The target is a DUF3822 family protein from Chryseobacterium, possibly a single domain of it, and the binder is a 63-residue minibinder.

Target sequence: MKLVNIKISRYPNPVSGIKLYENNNIIIILYNPVDYVLDGINIINKKYIKVIEEEKEDVLKLDILNYKVSSGNYFLEYDNFTEIHDIIKYFYVQKSKLIEIGLESSSYSLIGNILKLNEKSFILNLLSTKAKFIKEERIDYDKIRILSFNNDYLNAFEYYLENIK

Starting binder sequence: MTFEEAKELFRERLEKSEDDPKVFSFRGMRELFREVVRELGGEEGRELAIRALAQVLREAAEE

Modelled complex:
Amino acid sequence: MKLVNIKISRYPNPVSGIKLYENNNIIIILYNPVDYVLDGINIINKKYIKVIEEEKEDVLKLDILNYKVSSGNYFLEYDNFTEIHDIIKYFYVQKSKLIEIGLESSSYSLIGNILKLNEKSFILNLLSTKAKFIKEERIDYDKIRILSFNNDYLNAFEYYLENIK
Amino acid sequence: MTFEEAKELFRERLEKSEDDPKVFSFRGMRELFREVVRELGGEEGRELAIRALAQVLREAAEE
Repeated sequence: MKLVNIKISRYPNPVSGIKLYENNNIIIILYNPVDYVLDGINIINKKYIKVIEEEKEDVLKLDILNYKVSSGNYFLEYDNFTEIHDIIKYFYVQKSKLIEIGLESSSYSLIGNILKLNEKSFILNLLSTKAKFIKEERIDYDKIRILSFNNDYLNAFEYYLENIK
Repeated sequence: MTFEEAKELFRERLEKSEDDPKVFSFRGMRELFREVVRELGGEEGRELAIRALAQVLREAAEE
């Protein structure tokens, strides 16, 4: 499997990861935030991608990350994911799962679960950093640059909301 | 780093936070969480960090 570095328009830092799937609309990676860490899934809207570069020089990093992928349980059924709308629909059905949404601004992201689907937008049940639901936010599908889920931070919020709250 | 030290780091960061994620971004908490996972170490580091954050979130809600 290949390690890629993805430059997203208006985002100052590239997003790196092991490429799991790609079609005309989206690319799905196993996120590599730093060093030899793999932490969750990122789905990037190709509409906002400026550059995709393959890492070929750091052989040790490639070997370690590929070992982790083959040793880990990173199963994701992405055959039904053709465009951003499909991922949002999936999480609408998976009410207990949280999703992180990156829009035009790189200075913040939005975390929550999906409350309602409309034709061109959806309603996010928006969380604060204290894991409180603070408002309902309307988000247009075509404005989403990156979706993140199944990472350790989101898993901590999900654990709290389901088991401790 | 100990479990209680991890909780204190999360607690201190959350005390500085505001409700609106557009004003107080999740990025800082995510970066701290990743650092705590590394400092706690091993396979258990992830589980301990998850539990530490969850306990701090519960404490904040009980306030």

Every structure and outcome below is a computer prediction; no binding has been measured in the laboratory.

Q: In the starting design, M29 and R34 lie on the binder's helix 2. M29 rests against the target's Y153, and R34 against the target's P33. True or false: relative to the best design so far, M29K with R34K is predicted to favor binding.

A: False; it is predicted to disfavor binding, by a large margin, so the starting design stays the best so far. The model finds no reliable placement for this version, so its new contacts cannot be read. One plausible reason is that K29 puts a charge where an uncharged side chain met an aromatic ring, though the two changes are not separated.

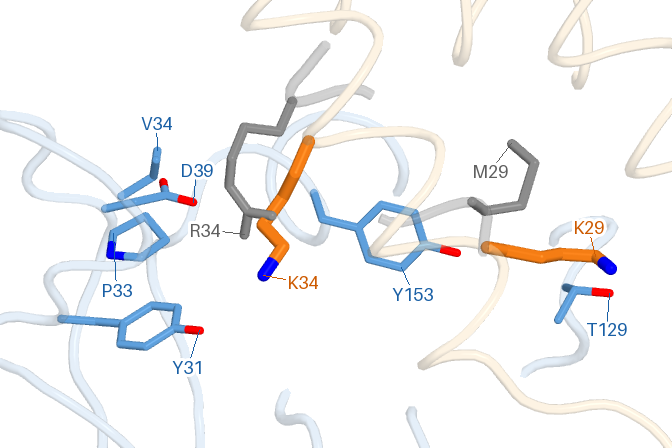
Close-up of M29K and R34K in the binder, with the old side chains gray, the new ones orange and the target's residues, including Y153 and P33, blue. Each close-up shows one of several predicted models, with close polar atoms joined by dashes; a bond that most other predictions lack is treated as absent in the text.

Q: F26, on helix 2, sits among the target's I111, L127, S128, T129, Y153 and F157. Its neighbor R27 makes no real contact with the target. State whether F26Q with R27V is predicted to be favorable or unfavorable for binding.

A: Favorable, and this becomes the best design so far. Q26 still touches I111, T129 and Y153, and its side chain now hydrogen-bonds to the backbone of L127 and S128 and to Y153. V27 gains contact with Y108. The likely reason is that a polar side chain can satisfy polar groups that phenylalanine cannot, but V27 may contribute too.

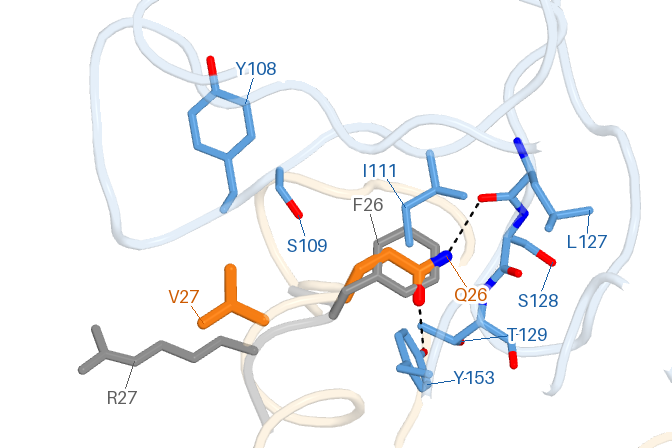
Close-up of F26Q and R27V in the binder, with the target's I111, L127, S128, T129, Y153 and Y108 among the residues drawn.

Q: F33, on helix 2, touches the target's D152, Y153 and A156. R46, on helix 3, forms a salt bridge with D152. When comparing with the best design so far, could you kindly tell me if the F33I and R46F version has improved predicted binding?

A: No, predicted binding has declined greatly, and the best design so far is unchanged. There is again no reliable placement to read contacts from. Losing the positive charge opposite D152 may hurt, as may losing the aromatic ring at 33; the pair cannot be untangled.

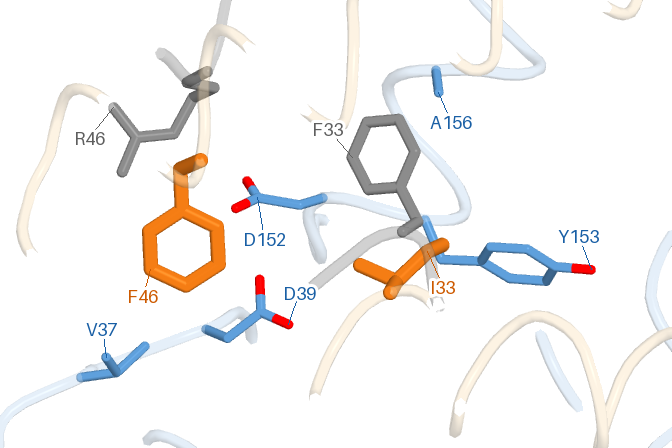
Close-up of F33I and R46F in the binder, with the target's D152, Y153 and A156 among the residues drawn.

Q: R30, on helix 2, touches the target's E100 and Y153 and forms a salt bridge with E100. L57, on helix 3, sits against K130, A131, F157 and Y160. Evaluate the effect of R30M with L57V on the binder's predicted affinity for the target.

A: Predicted affinity decreases sharply, and the change is not carried forward. M30 still reaches E100 and Y153 but has no charge to pair with E100, a likely cost. V57 touches the same four residues as before, with a smaller side chain.

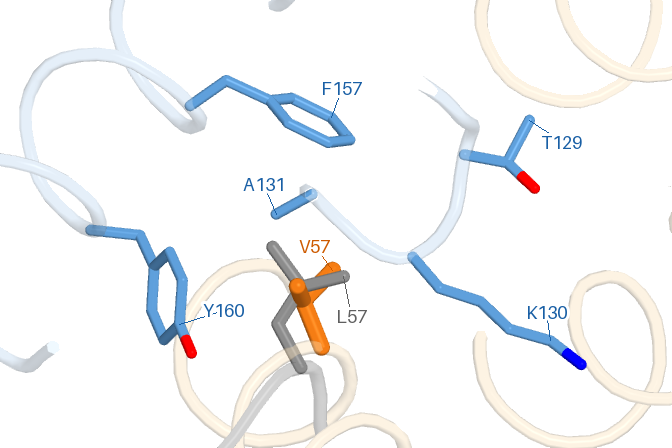
Close-up of L57V in the binder, with the target's T129, K130, A131, F157 and Y160.

Q: In the best design so far, Q26 makes the hydrogen bonds described above, F33 touches the target's D152, Y153 and A156, and A54, on helix 3, touches Y159 and Y160. Comment on whether Q26S, F33K and A54W together are predicted to favor or disfavor binding.

A: They are predicted to disfavor it, strongly, and the best design so far stands. No trustworthy placement emerges, so the new contacts are unknown. Serine is shorter than glutamine and may not reach the same partners, but with three changes at once no single one can be blamed.

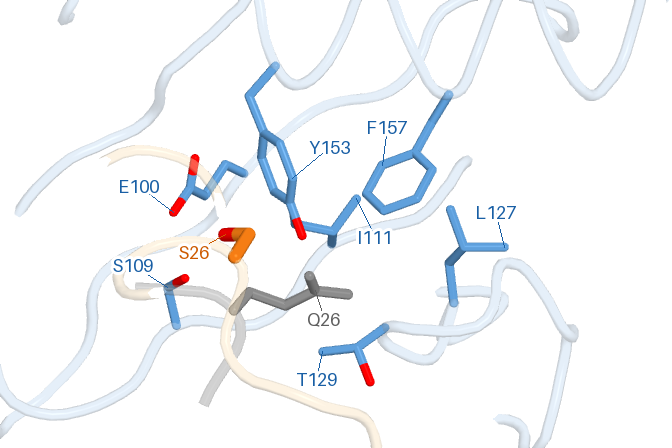
Close-up of Q26S, the variant laid onto the earlier design's pose, with the target's I111, L127, T129 and Y153 among the residues drawn.

Q: R46 pairs with the target's D152, and L53, also on helix 3, rests against Y153. Is R46Y with L53V predicted to be deleterious to binding of the target?

A: Yes, severely deleterious by prediction, so nothing is carried forward. Y46 loses the salt bridge but stays on D152, and its side chain hydrogen-bonds to that residue's backbone. V53 has no lasting contact with the target. The smaller valine probably leaves a gap beside Y153.

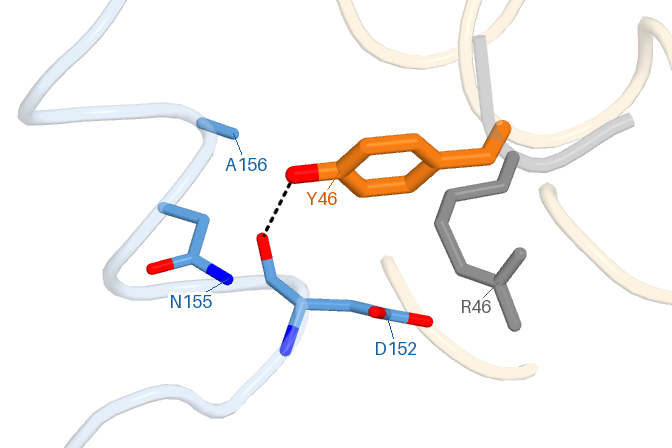
Close-up of R46Y in the binder, with the target's D152, N155 and A156.

Q: R30 and L57 are changed again, this time more gently: R30K keeps the positive charge near the target's E100, and L57I keeps the size of the side chain among K130, A131, F157 and Y160. True or false: relative to the best design so far, this pair is predicted to favor binding.

A: False; it is predicted to disfavor binding, again by a large margin, and the best design so far remains. K30 keeps the salt bridge with E100 and the contact with Y153, and I57 touches the same four residues. Nearby, S25 and Q26 lose hydrogen bonds to the target's backbone. The contacts do not clearly explain so large a drop.

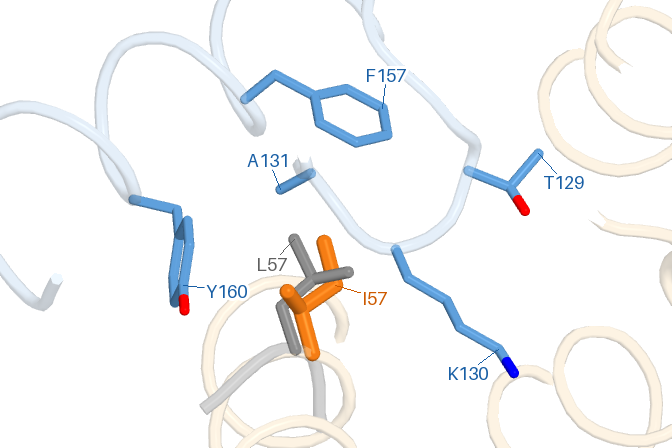
Close-up of L57I in the binder, with the target's T129, K130, A131, F157 and Y160.

Q: V23, in the loop before helix 2, has no lasting contact with the target. R46 still forms its salt bridge with D152. State whether V23G with R46P is predicted to be favorable or unfavorable for binding.

A: Favorable, and this becomes the best design so far. The backbone of G23 now hydrogen-bonds with the backbone of the target's S109, and P46 stays against D152 without the salt bridge. Elsewhere, the backbone of S17 bonds to K130, and F24 reaches S107 and Y108. Glycine, having no side chain, may let the loop come closer. S25 and Q26 lose the same backbone bonds as in the previous design, so those losses alone need not be harmful.

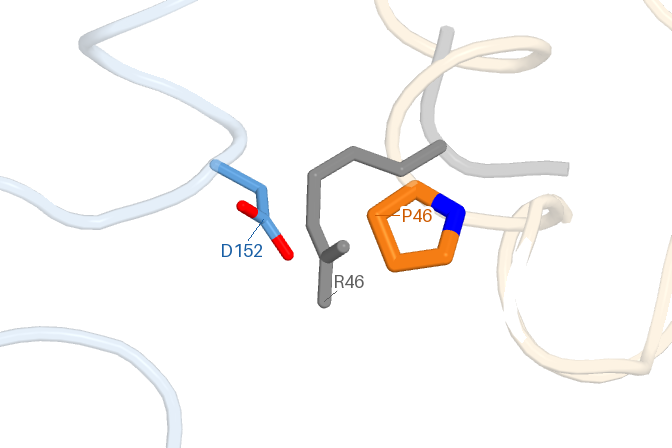
Close-up of R46P in the binder, with the target's D152.

Q: L57 sits among the target's K130, A131, F157 and Y160, and R58, next to it on helix 3, touches I164. When comparing with the best design so far, could you kindly tell me if the L57F and R58K version has improved predicted binding?

A: No, predicted binding is on a par, and the best design so far is kept. F57 touches the same four residues, and K58 still touches I164. This fits two conservative swaps: one large nonpolar side chain for another, and one positive charge for another.

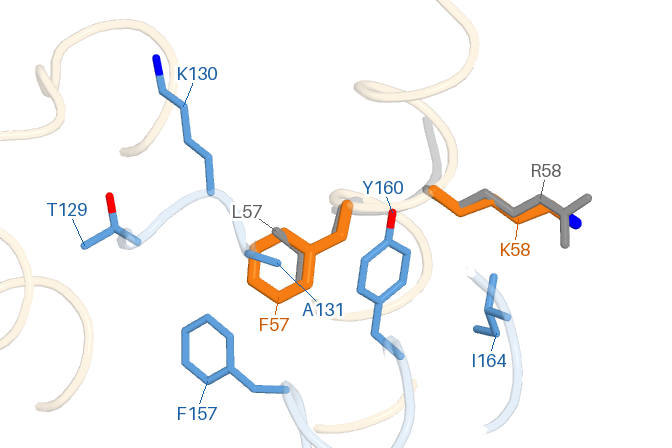
Close-up of L57F and R58K in the binder, with the target's K130, A131, F157, Y160 and I164 among the residues drawn.

Q: F33 touches the target's D152, Y153 and A156; A54 touches Y159 and Y160; L57 holds its usual four residues. Evaluate the effect of F33V, A54V and L57Y on predicted affinity.

A: There is no discernible effect on predicted affinity, and the changes are not carried forward. V33 loses A156, while V54 gains it. Y57 keeps its four partners and adds T129, with a side-chain hydrogen bond to that residue's backbone. Gains and losses may simply cancel.

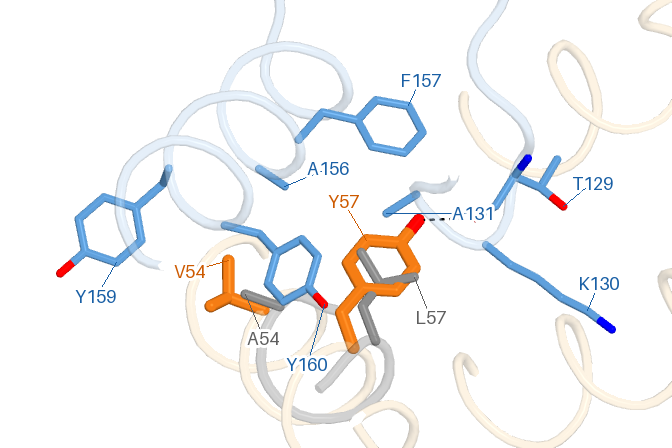
Close-up of A54V and L57Y in the binder, with the target's T129, K130, A131, A156, F157, Y159 and Y160.

Q: L14, on helix 1, touches the target's T129. K22, in the loop, only grazes Y108 and L110. L53 touches Y153, A156 and F157. Comment on whether L14Q, K22I and L53V together are predicted to favor or disfavor binding.

A: They are predicted to disfavor it, and the best design so far holds. Q14 hydrogen-bonds through its side chain to the backbone of T129 and touches K130, while I22 finds S128 and I134. V53, however, keeps only A156. That lost nonpolar contact is a likely cost, as valine is smaller than leucine.

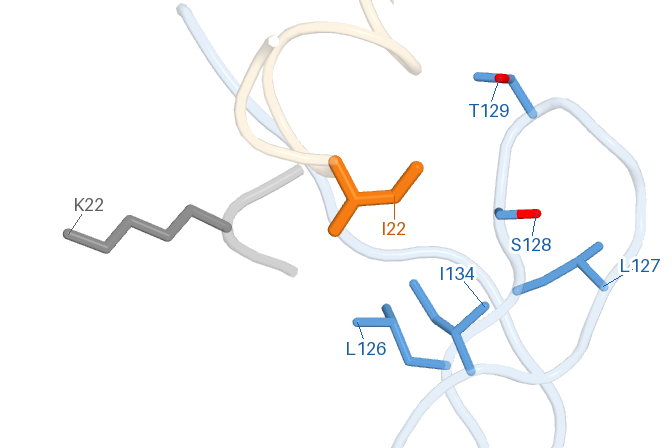
Close-up of K22I, the old binder laid onto the new pose, with the target's S128 and I134 among the residues drawn.

Q: L57F and R58K return, now joined by G28I. G28, on helix 2, has no lasting contact with the target. Is this trio predicted to be deleterious to binding?

A: No; it is predicted to be advantageous, and it becomes the best design so far. F57 and K58 keep the contacts of the residues they replace. The same pair without G28I was level with the same parent, so I28 appears to make the difference. It touches nothing on the target, so the contacts do not explain the gain; isoleucine, less flexible than glycine, may steady the helix.

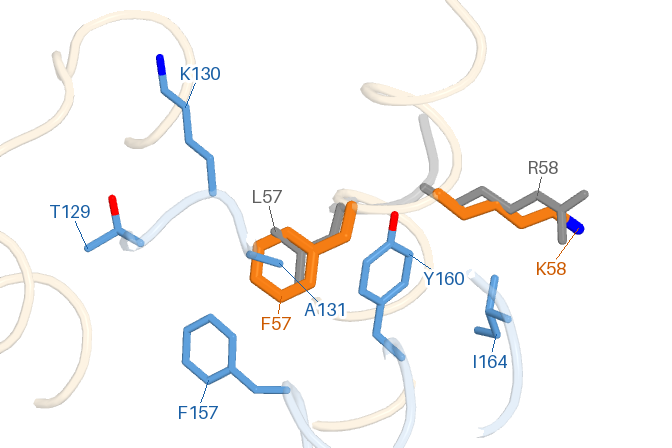
Close-up of L57F and R58K in the binder, with the target's K130, A131, F157, Y160 and I164 among the residues drawn.

Q: D19, in the loop, touches the target's I134. V27 touches S107 and Y108. R34 touches Y31 and P33 and forms a salt bridge with D39. True or false: relative to the best design so far, D19G, V27I and R34V are predicted to favor binding.

A: False; they are predicted to disfavor binding, and the best design so far is unchanged. G19 loses its contact, I27 keeps only Y108, and V34 keeps only P33. Valine cannot pair with D39, so the lost charge is a likely contributor.

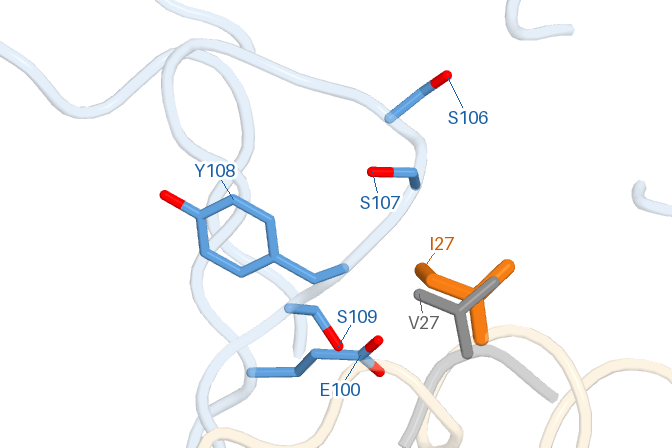
Close-up of V27I in the binder, with the target's S107 and Y108 among the residues drawn.

Q: D19 touches the target's I134. Q26 touches I111 and T129, and its side chain hydrogen-bonds to Y153 and to the backbone of L127. F57 lies among K130, A131, F157 and Y160. State whether D19L, Q26K and F57Y are predicted to be favorable or unfavorable for binding.

A: Unfavorable, by a wide margin, and they are not carried forward. The binder shifts on the target. K26 keeps only T129, L19 touches nothing lasting, and Y57 loses K130. Lysine's charge may suit the site of Q26 poorly, though the shift blurs the cause.

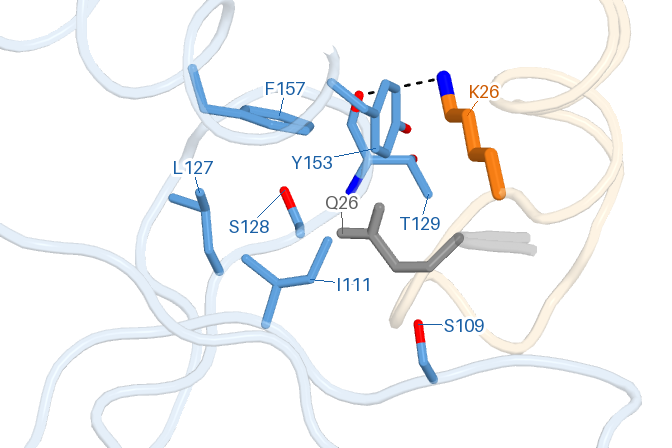
Close-up of Q26K in the binder, with the target's I111, L127, T129 and Y153 among the residues drawn.

Q: Q26 and F57, with the contacts just described, are changed again. When comparing with the best design so far, could you kindly tell me if the Q26N and F57E version has improved predicted binding?

A: No, predicted binding has declined greatly, and the best design so far stays. N26 touches I111 and bonds to the backbone of S109, but loses T129, L127 and Y153. E57 loses F157. Asparagine's shorter side chain and a charge in place of an aromatic ring both look costly.

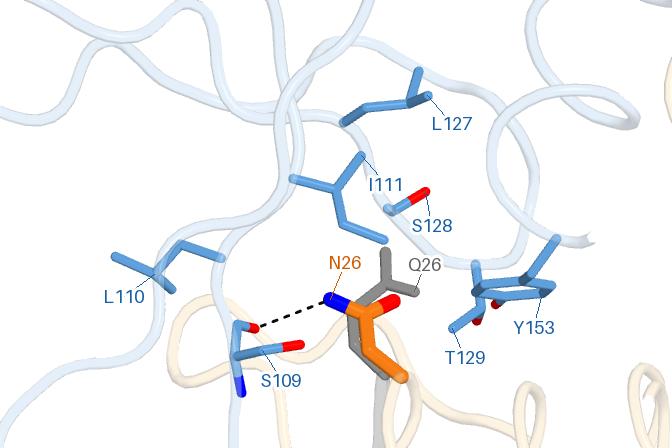
Close-up of Q26N in the binder, with the target's S109, I111, L127, T129 and Y153 among the residues drawn.

Q: F24, at the start of helix 2, touches the target's S107 and Y108. L53 touches Y153 and A156. Evaluate the effect of F24S with L53Y on predicted affinity.

A: There is no discernible effect on predicted affinity, and the best design so far is kept. S24 has little hold on S107, and the G23 backbone bond to S109 is lost. Y53 keeps Y153 and A156, adds F157, and hydrogen-bonds through its side chain to the backbone of T129. The larger, partly polar tyrosine may make up for what is lost elsewhere.

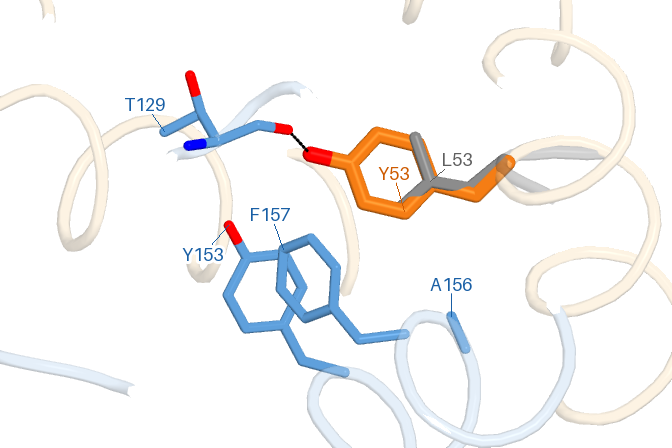
Close-up of L53Y in the binder, with the target's T129, Y153, A156 and F157.

Q: G23 bonds backbone to backbone with the target's S109, and Q26 keeps the contacts described earlier. Comment on whether G23Y with Q26Y is predicted to favor or disfavor binding.

A: It is predicted to disfavor binding, strongly, and is not carried forward. Y23 has no lasting contact. Y26 still touches I111, T129 and Y153 and bonds to the backbone of L127, but no longer hydrogen-bonds to Y153. V27 loses both its partners. A bulky side chain at 23 may push the loop away.

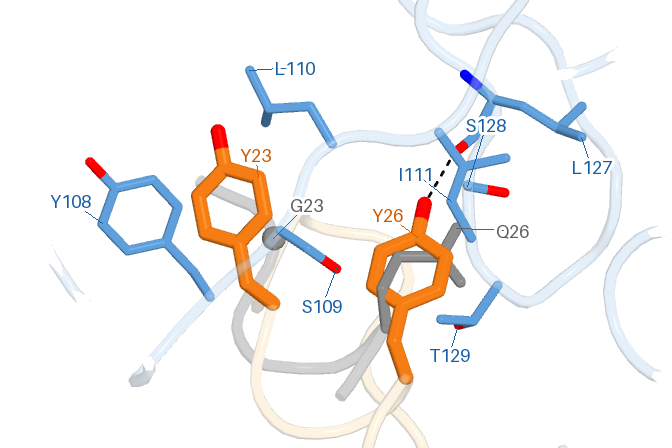
Close-up of G23Y and Q26Y in the binder, with the target's S109, I111, L127 and T129 among the residues drawn.

The overall best is therefore the design with V23G, F26Q, R27V, G28I, R46P, L57F and R58K, predicted to be far better than the start.

Final binder sequence: MTFEEAKELFRERLEKSEDDPKGFSQVIMRELFREVVRELGGEEGPELAIRALAQVFKEAAEE

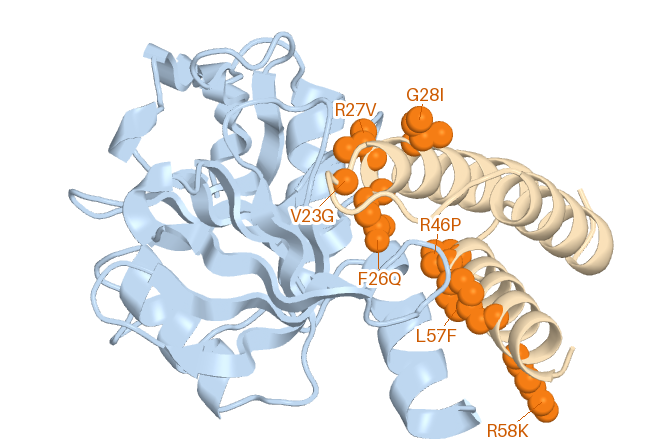
The whole final complex, with the target pale blue, the binder pale orange, and the side chains that differ from the start shown as orange spheres.

Q: What does this target want from a binder?

A: The predictions favor a helix 2 that mixes polar and nonpolar contacts. Position 26 suits glutamine, which reaches I111, T129, L127 and Y153 on the target; serine, lysine, asparagine and tyrosine there all appear in much weaker designs, though always beside other changes. Arginine is the safe choice at 30, facing E100, and at 34, where it can pair with D39. At 33, phenylalanine works and valine seems tolerable. Keeping M29 uncharged looks prudent.

On helix 3, position 53 wants leucine or perhaps tyrosine against Y153 and A156; valine features in two losing designs. Position 57 wants a large side chain among K130, A131, F157 and Y160: leucine and phenylalanine serve, and tyrosine may. Valine, isoleucine and glutamate there all accompany large losses. Lysine or arginine suits 58, beside I164. Proline is accepted at 46, so the salt bridge to D152 is not essential.

Glycine at 23 and isoleucine at 28 belong to improved designs, the latter without touching the target. What to avoid, on these predictions, is a bulky side chain at 23, a short or charged one at 26, and a small or acidic one at 57.